# A nanobody against a Micrococcus endonuclease domain-containing protein

The surface this nanobody covers is a patchwork of helices, short stretches of strand and loops, with charged and nonpolar side chains close together. It belongs to an endonuclease domain-containing protein from Micrococcus. All structures and effects on binding described here are computed, and none comes from a laboratory measurement.

Target sequence: MRTARAVLERMRVGADSPYETFLRLALVDAGLPEPHLQARPRAEEWDCPEVDLYVAEADVALQYDGESHLTPERQAADARRDAWLLARGCPTLRVNRLDHREGYRRVIGLVRDRLEQTDGPGGP

Starting nanobody: EVQLVESGGGLVEAGGSLRLSCVASGLTSRNYTMAWFRQVPGQEREFVSHITWRNGYTYYADSVKGRFTISRDNAKNAMYLQMNELKPDDTAVYYCAAARPLRGGETRPSSYDFWGQGTQVTVSS

Here is the predicted structure of the unmutated complex.
């Protein structure tokens, strides 16, 4: 009861899947900034794509990459979105089922590293 | 040491506008997310809006979306909140806050390390 209720009480409106909720909670529980869901990282631009999660303080998009999207059209759309954001300094980190099995340690580490790079000592 | 000073509060009629300012000192080249919160006596501070340092990403509470606009002037180390179409329910003390990049939960007050003293906004009907 506590685990299911705790997840429900921490869910946000707009989450598309339980895995996105687990990823969001993993980031928050690790002390990282709460990501925005279904976000447009450059909302002032009319053609900005929507991403699953966006960690604004790190300016990084997170996309959960399911196993079975084999169509060339879907792959091309993903590539266009990622390139559009990267051209504006917003890389996309693809998150998979292995990350889920490992408690998202890789994702947490990469987001934390990006945050600390901007707050590091002795920059030029 | 970081200090945040709010200004621009006051009394305004419903439907009117105000622009709040927050000037930060001690925020040299540091990468802080800045935010507005508001508080009605006897209630917890409520998130209003934030703007990130890296790319100026803005985010708004549903209650103010479309009416309030947050902006930032890096040259002046200042943040602004343009409040349009004000309602009596917007009456509160408005606080400027700043958070280091590693703080979690940017909409929660506990995620912000530095706070101003607040400026009163009163909206009459």
């Amino acid at each position: 009861m506590r685990t299911a209720r705790a997840v429900l009480e921490r869910m946000r409106v707009g989450a598309d899947s339980p895995y996105e909720t687990f990823l969001r909670l993993a980031l928050v529980d690790a002390g990282l900034p709460e990501p925005h869901l279904q976000a447009r990282p450059r909302a002032e631009e009319w053609d900005c794509p929507e991403v699953d999660l966006y960690v604004a303080e790190a300016d990084v998009a997170l996309q959960y990459d399911g196993e079975s999207h084999l169509t060339p059209e879907r792959q091309a759309a993903d590539a266009r979105r990622d390139a559009w954001l990267l051209a504006r300094g917003c890389p996309t980190l693809r998150v998979n089922r292995l990350d889920h099995r490992e408690g998202y340690r890789r994702v947490i580490g990469l987001v934390r590293d990006r945050l600390e790079q901007t707050d590091g000592p002795g920059g030029p | 040491e970081v200090q945040l000073v709010e200004s621009g509060g006051g009394l305004v009629e419903a439907g009117g506008s105000l622009r709040l300012s927050c000037v930060a000192s001690g925020l040299t080249s540091r990468n802080y997310t800045m935010a507005w919160f508001r508080q009605v006596p006897g209630q917890e501070r409520e998130f209003v809006s934030h703007i990130t340092w890296r790319n100026g990403y803005t985010y708004y509470a549903d209650s103010v979306k479309g009416r309030f606009t947050i902006s930032r002037d890096n040259a002046k180390n200042a943040m602004y909140l343009q409040m349009n179409e004000l309602k009596p329910d917007d009456t509160a003390v408005y606080y400027c806050a700043a958070a280091r990049p590693l703080r979690g939960g940017e909409t929660r007050p506990s995620s912000y390390d530095f706070w101003g003293q607040g400026t009163q906004v009163t909206v009459s009907s």

Residues are numbered sequentially along each chain, with no antibody numbering scheme. Each round mutates the parent sequence, meaning the best design so far, within the binding loops CDR1, CDR2 and CDR3.

## Round 1: G to W at position 105

The starting nanobody has no reliable pose, so G105 in CDR3 has no assignable contacts. Briefly, what does tryptophan here do to binding?

Prediction: It impairs it. The variant also lacks a dependable pose, so contacts cannot explain the loss. The mutation is dropped.

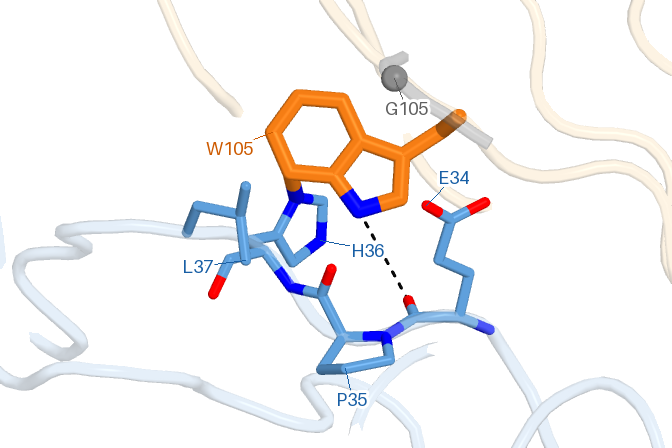
G to W at position 105 near target E34, P35, H36 and L37, with the old binder laid onto the new pose (old side chain gray, new orange, target residues blue). The close-ups each come from a single predicted structure, whose polar contacts are dashed; the text goes by what most predictions agree on, which may be fewer bonds.

## Round 2: Y to K at position 57

Y57 in CDR2 likewise has no known partner. What would you expect from trading its ring for a positive charge?

Prediction: Expect weaker binding. Neither design docks convincingly, leaving the cause open, and the parent sequence stays.

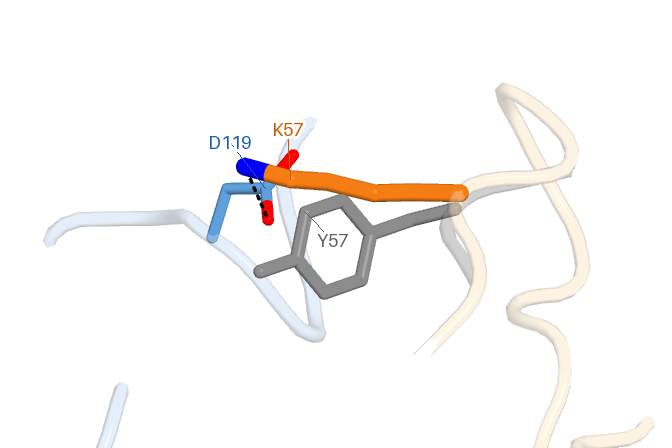
Y to K at position 57 with target D119, the old binder laid onto the new pose.

## Round 3: R to F at position 30, Y to F at position 57, E to Q at position 106

These mutations, one per CDR, remove two charges and a hydroxyl from residues without established contacts. Is this variant predicted to be the better binder?

Prediction: Yes, and it becomes the parent sequence. A defined pose emerges, with binder F57 against target H36, Y54 and A56, and binder Q106 against target P33. Binder F30 finds no steady partner. Phenylalanine may suit the partly aromatic patch, and neutral glutamine may ease repulsion from target E34, but no single mutation can be credited.

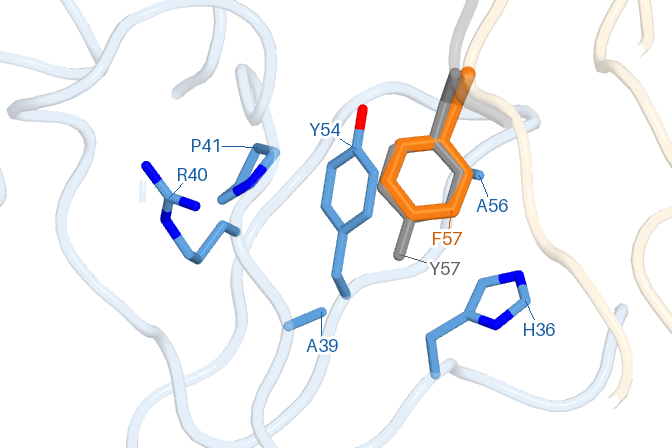
Y to F at position 57 among target H36, A39, P41, Y54 and A56.

## Round 4: F to W at position 57

Binder F57 rests on target H36, Y54 and A56. Is a variant with a larger ring worth synthesizing for tighter binding?

Prediction: Probably not; modelled binding looks unchanged. Tryptophan keeps those partners, reaches target P41 and hydrogen-bonds to the backbone of target R40. Phenylalanine perhaps already supplies most of what this patch rewards, and it stays.

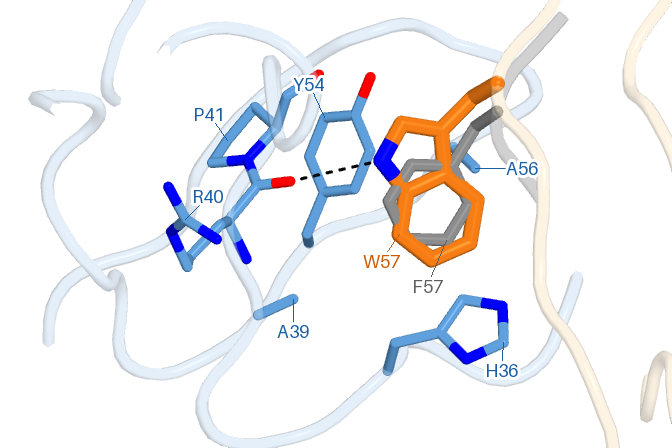
F to W at position 57 among target H36, R40, P41, Y54 and A56.

## Round 5: R to Y at position 54, Q to L at position 106, R to G at position 108

R54 in CDR2 hydrogen-bonds to the target backbone at E57 and R114 and lies against target A58. In CDR3, Q106 meets target P33 and R108 grazes target V28. Is this variant an improvement over the parent sequence?

Prediction: No, it is a large computed step backward and is discarded. The pose becomes uncertain. Losing the hydrogen bonds of binder R54 could contribute, but the three effects cannot be separated.

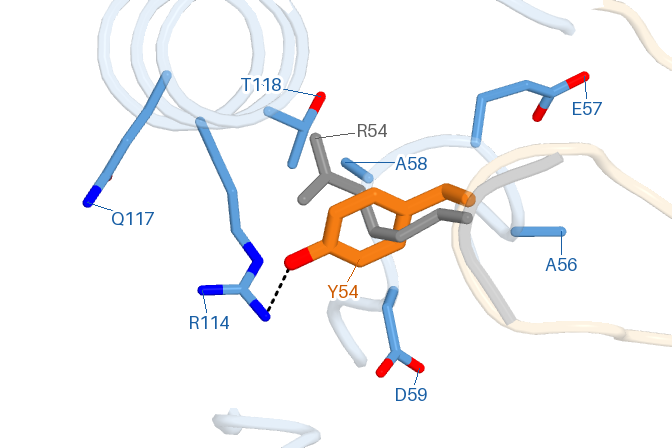
R to Y at position 54 near target E57, A58, D59 and R114.

## Round 6: R to N at position 54, F to E at position 57, Y to N at position 59

Within CDR2, R54 bonds to the target backbone, F57 covers target H36, Y54 and A56, and Y59 also leans on that histidine. What do these mutations do to binding?

Prediction: They impair it severely and are rejected. No reliable pose remains. Replacing two rings with polar groups while shortening the arginine plausibly strips away much of this loop's contact surface, though no mutation is tested alone.

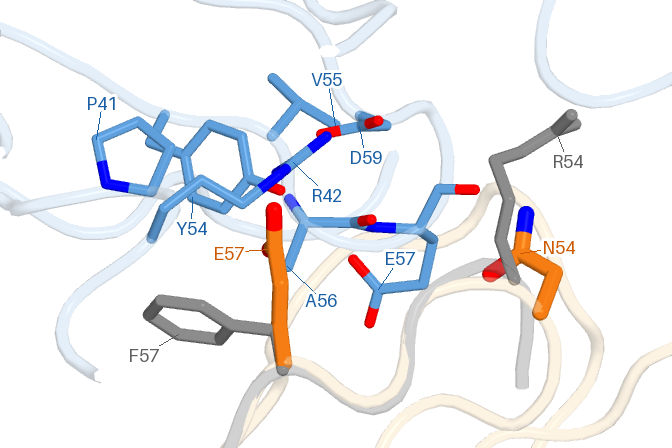
R to N at position 54 and F to E at position 57, laid onto the earlier pose near target P41, Y54, A56 and E57.

## Round 7: G to V at position 104

G104 in CDR3 lightly brushes target P33 and E34. What would you expect from valine?

Prediction: Expect weaker binding, so glycine stays. The variant cannot be placed with confidence. A branched side chain may crowd the target or forbid a backbone shape that glycine allows.

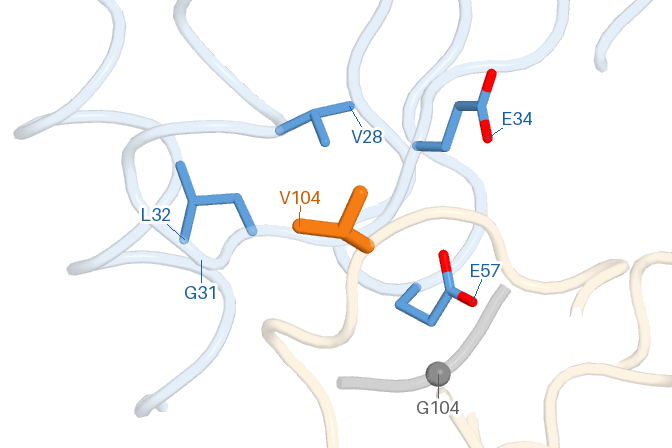
G to V at position 104, laid onto the earlier pose near target V28, G31, L32 and E34.

## Round 8: T to R at position 33

T33 in CDR1 only just reaches target E57. Is the arginine variant predicted to be the better binder?

Prediction: No, it is predicted comparable, and threonine stays. Arginine lies along target E57 and forms a salt bridge with it, while binder N55 gains a hydrogen bond to the backbone of target A56. The cost of taking water away from the charges may cancel the benefit.

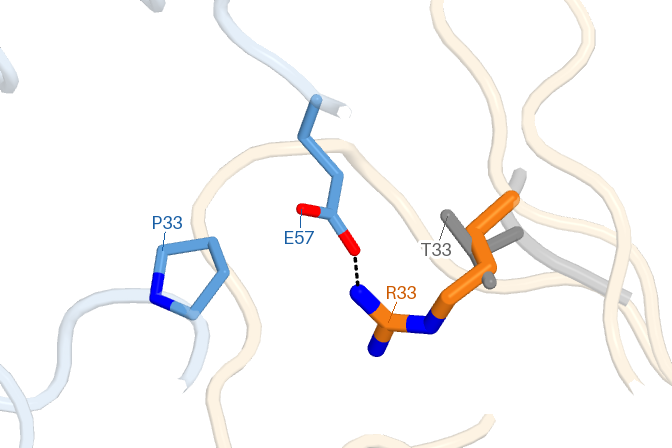
T to R at position 33 beside target P33 and E57.

## Round 9: R to K at position 54

Binder R54 touches target A58 and bonds to the backbone of target E57 and R114. Lysine keeps the charge with a smaller tip. Is it worth synthesizing for tighter binding?

Prediction: Yes, likely worth it, and lysine is carried forward. Its own contacts do not explain the gain, since it sits near the like charge of target R114. Elsewhere, binder L102 now meets target E57 and binder G104 makes a backbone-to-backbone hydrogen bond with target E34, while binder Q106 leaves target P33. The benefit may come from CDR3 settling differently.

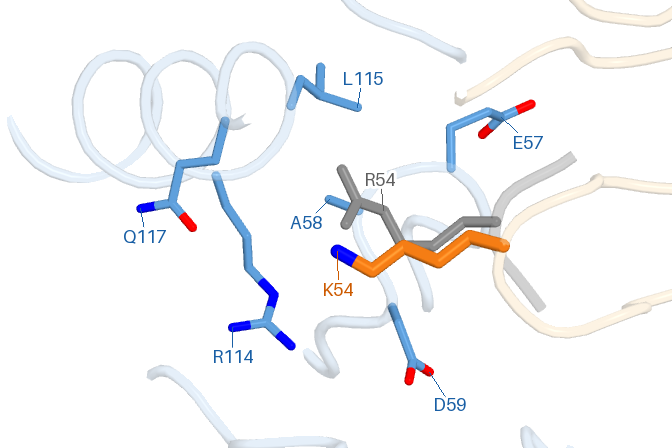
R to K at position 54 near target E57, A58, D59 and R114.

## Round 10: N to A at position 31

N31 in CDR1 makes glancing contact with target L115. Does alanine improve on the parent sequence?

Prediction: No, it is a step backward in the model, and asparagine stays. Alanine merely skims target T118 and D119. Binder L102 shifts from target E57 to L115, binder N55 leaves target D59, and binder G104 loses its bond to target E34. The asparagine may help position the loops together.

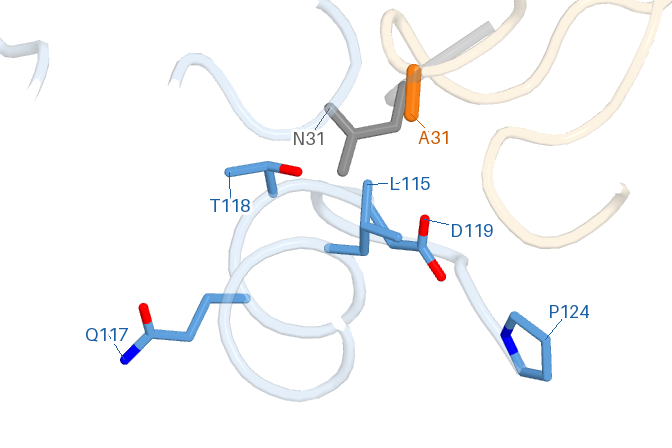
N to A at position 31 near target L115, T118 and D119.

## Round 11: Y to P at position 59

Y59 in CDR2 lies against target H36. How does proline affect binding?

Prediction: It impairs it greatly and is dropped. The pose is no longer trustworthy. Proline removes both the aromatic ring and a backbone hydrogen-bond donor, so lost packing and local distortion are both plausible.

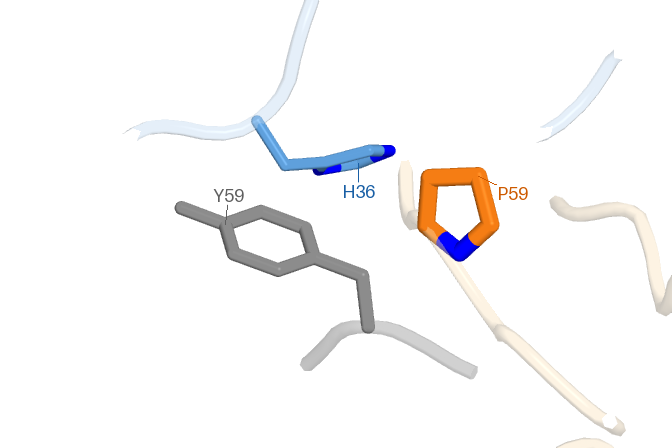
Y to P at position 59 beside target H36.

## Round 12: G to W at position 105

In the present parent sequence, G105 in CDR3 sits at the edge of target E34. What would you expect from tryptophan in this setting?

Prediction: Expect stronger binding; the mutation is kept. The ring spreads over target R10, L25, V28 and E34, probably burying nonpolar surface. The backbone of binder Q106 gains a hydrogen bond to target E34, while binder H50 loses one to target H36. The same mutation hurts in round 1, which suggests that it pays only once other residues hold the loop in place.

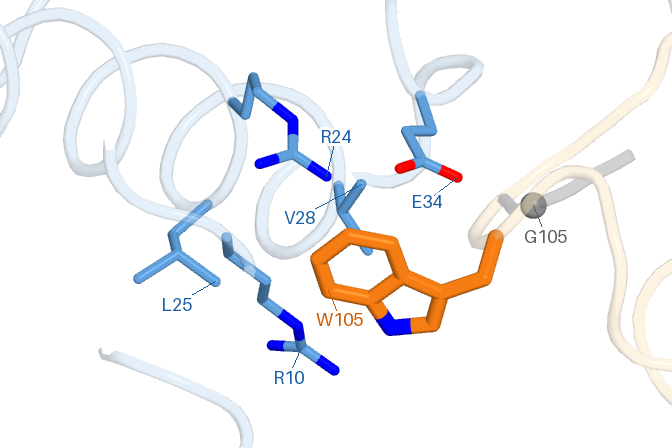
G to W at position 105 among target R10, R24, L25, V28 and E34.

## Round 13: N to L at position 31

Binder N31 now hydrogen-bonds to target T118. Is a variant with leucine, similar in size but nonpolar, predicted to bind better?

Prediction: No, it is predicted worse and set aside. Leucine has no lasting contact. Binder Y32 and H50 gain hydrogen bonds to target D119 and H36 respectively, but binder F57, L102 and Q106 lose contacts with target A39, E57 and E34. Together with the alanine result, this suggests that the polar amide matters.

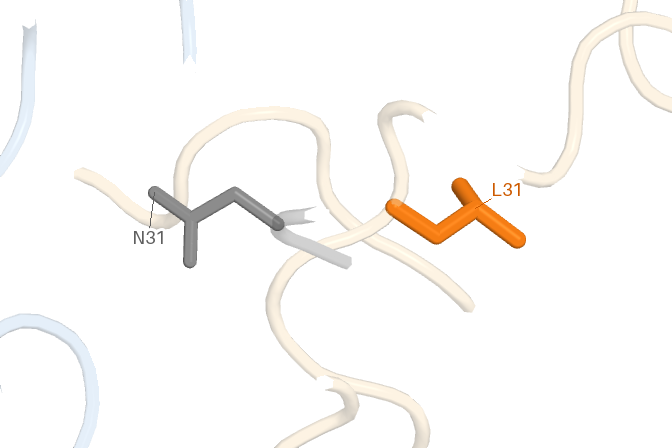
N to L at position 31, the old binder laid onto the new pose, with no target residue close enough to draw.

## Round 14: H to N at position 50

H50 in CDR2 presses against target H36. Is the asparagine variant worth making for tighter binding?

Prediction: Yes, it likely binds better, and it becomes the parent sequence. Asparagine itself has no steady target partner. Binder F30 gains contact with target G120 and binder L102 with target P33, while binder K54 stops resting on target T118. A smaller residue may let neighboring loops seat better, though the evidence is indirect.

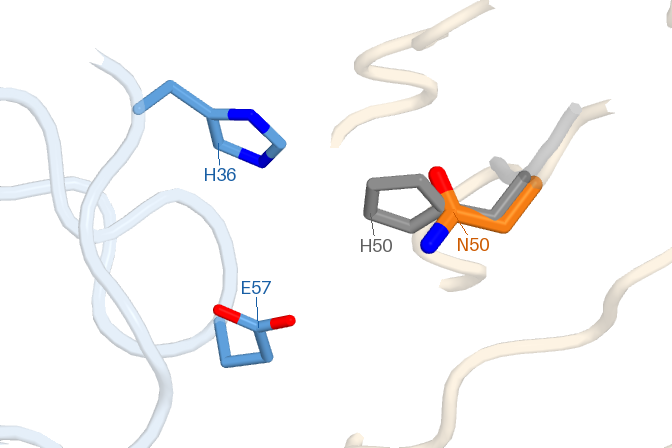
H to N at position 50 near target H36 and E57.

## Round 15: S to D at position 29, T to N at position 52, L to Q at position 102

S29 in CDR1 hydrogen-bonds to target D119, T52 in CDR2 rests on target A56 and E57, and L102 in CDR3 covers target P33 and E57. Is this variant an improvement over the parent sequence?

Prediction: No, computed binding is far worse, and the mutations are rejected. No clear pose survives. Aspartate may repel target D119, and the two amides may spoil close packing, but their shares are unknown.

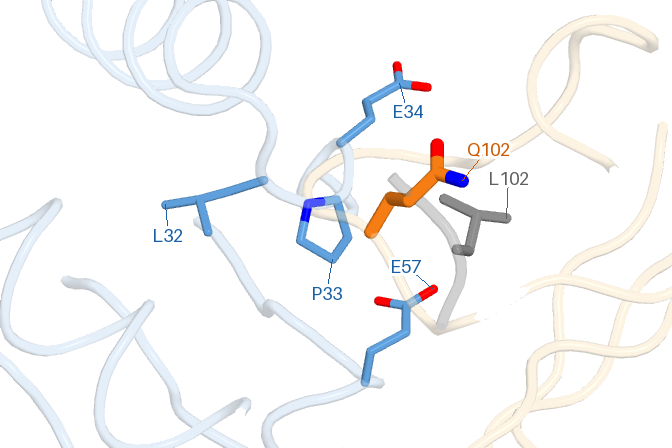
L to Q at position 102, laid onto the earlier pose near target L32, P33, E34 and E57.

## What this target wants from a binder

The best design comes from round 14 and carries F30, N50, K54, F57, W105 and Q106. It is predicted to bind far better than the start, with a confidently modelled interface.

Final sequence: EVQLVESGGGLVEAGGSLRLSCVASGLTSFNYTMAWFRQVPGQEREFVSNITWKNGFTYYADSVKGRFTISRDNAKNAMYLQMNELKPDDTAVYYCAAARPLRGWQTRPSSYDFWGQGTQVTVSS

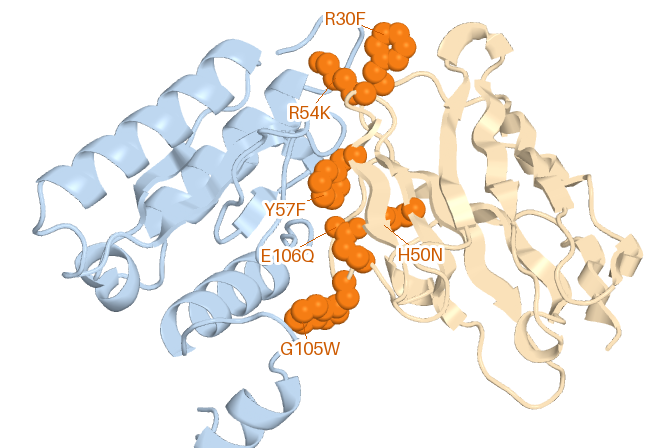
The final complex, with the target pale blue, the binder pale orange and side chains that differ from the start as orange spheres.

The predictions favor aromatic packing in two places. Binder F57 covers target H36, A39, P41, Y54 and A56, with binder Y59 sharing the histidine, while binder W105 covers target L25, V28 and E34. Also in CDR3, nonpolar L102 rests on target P33 and E57, flexible G104 pairs with the backbone of target L32 and E34, and neutral Q106 hydrogen-bonds to target E34 and E57.

Near the target's C-terminus, the predictions favor hydrogen-bonding side chains. Binder S29 reaches target D119, binder N31 reaches target L115 and T118, and binder K54 ends up bonded to the backbone of target T118 and G123. Binder F30 adds packing on target G120 and P121. At binder position 50, asparagine is preferred to histidine.

The predictions argue against nonpolar replacements at binder position 31, valine at 104, proline at 59, and changing several established contact residues together. An extra contact alone, as with binder W57 or R33, need not improve predicted binding.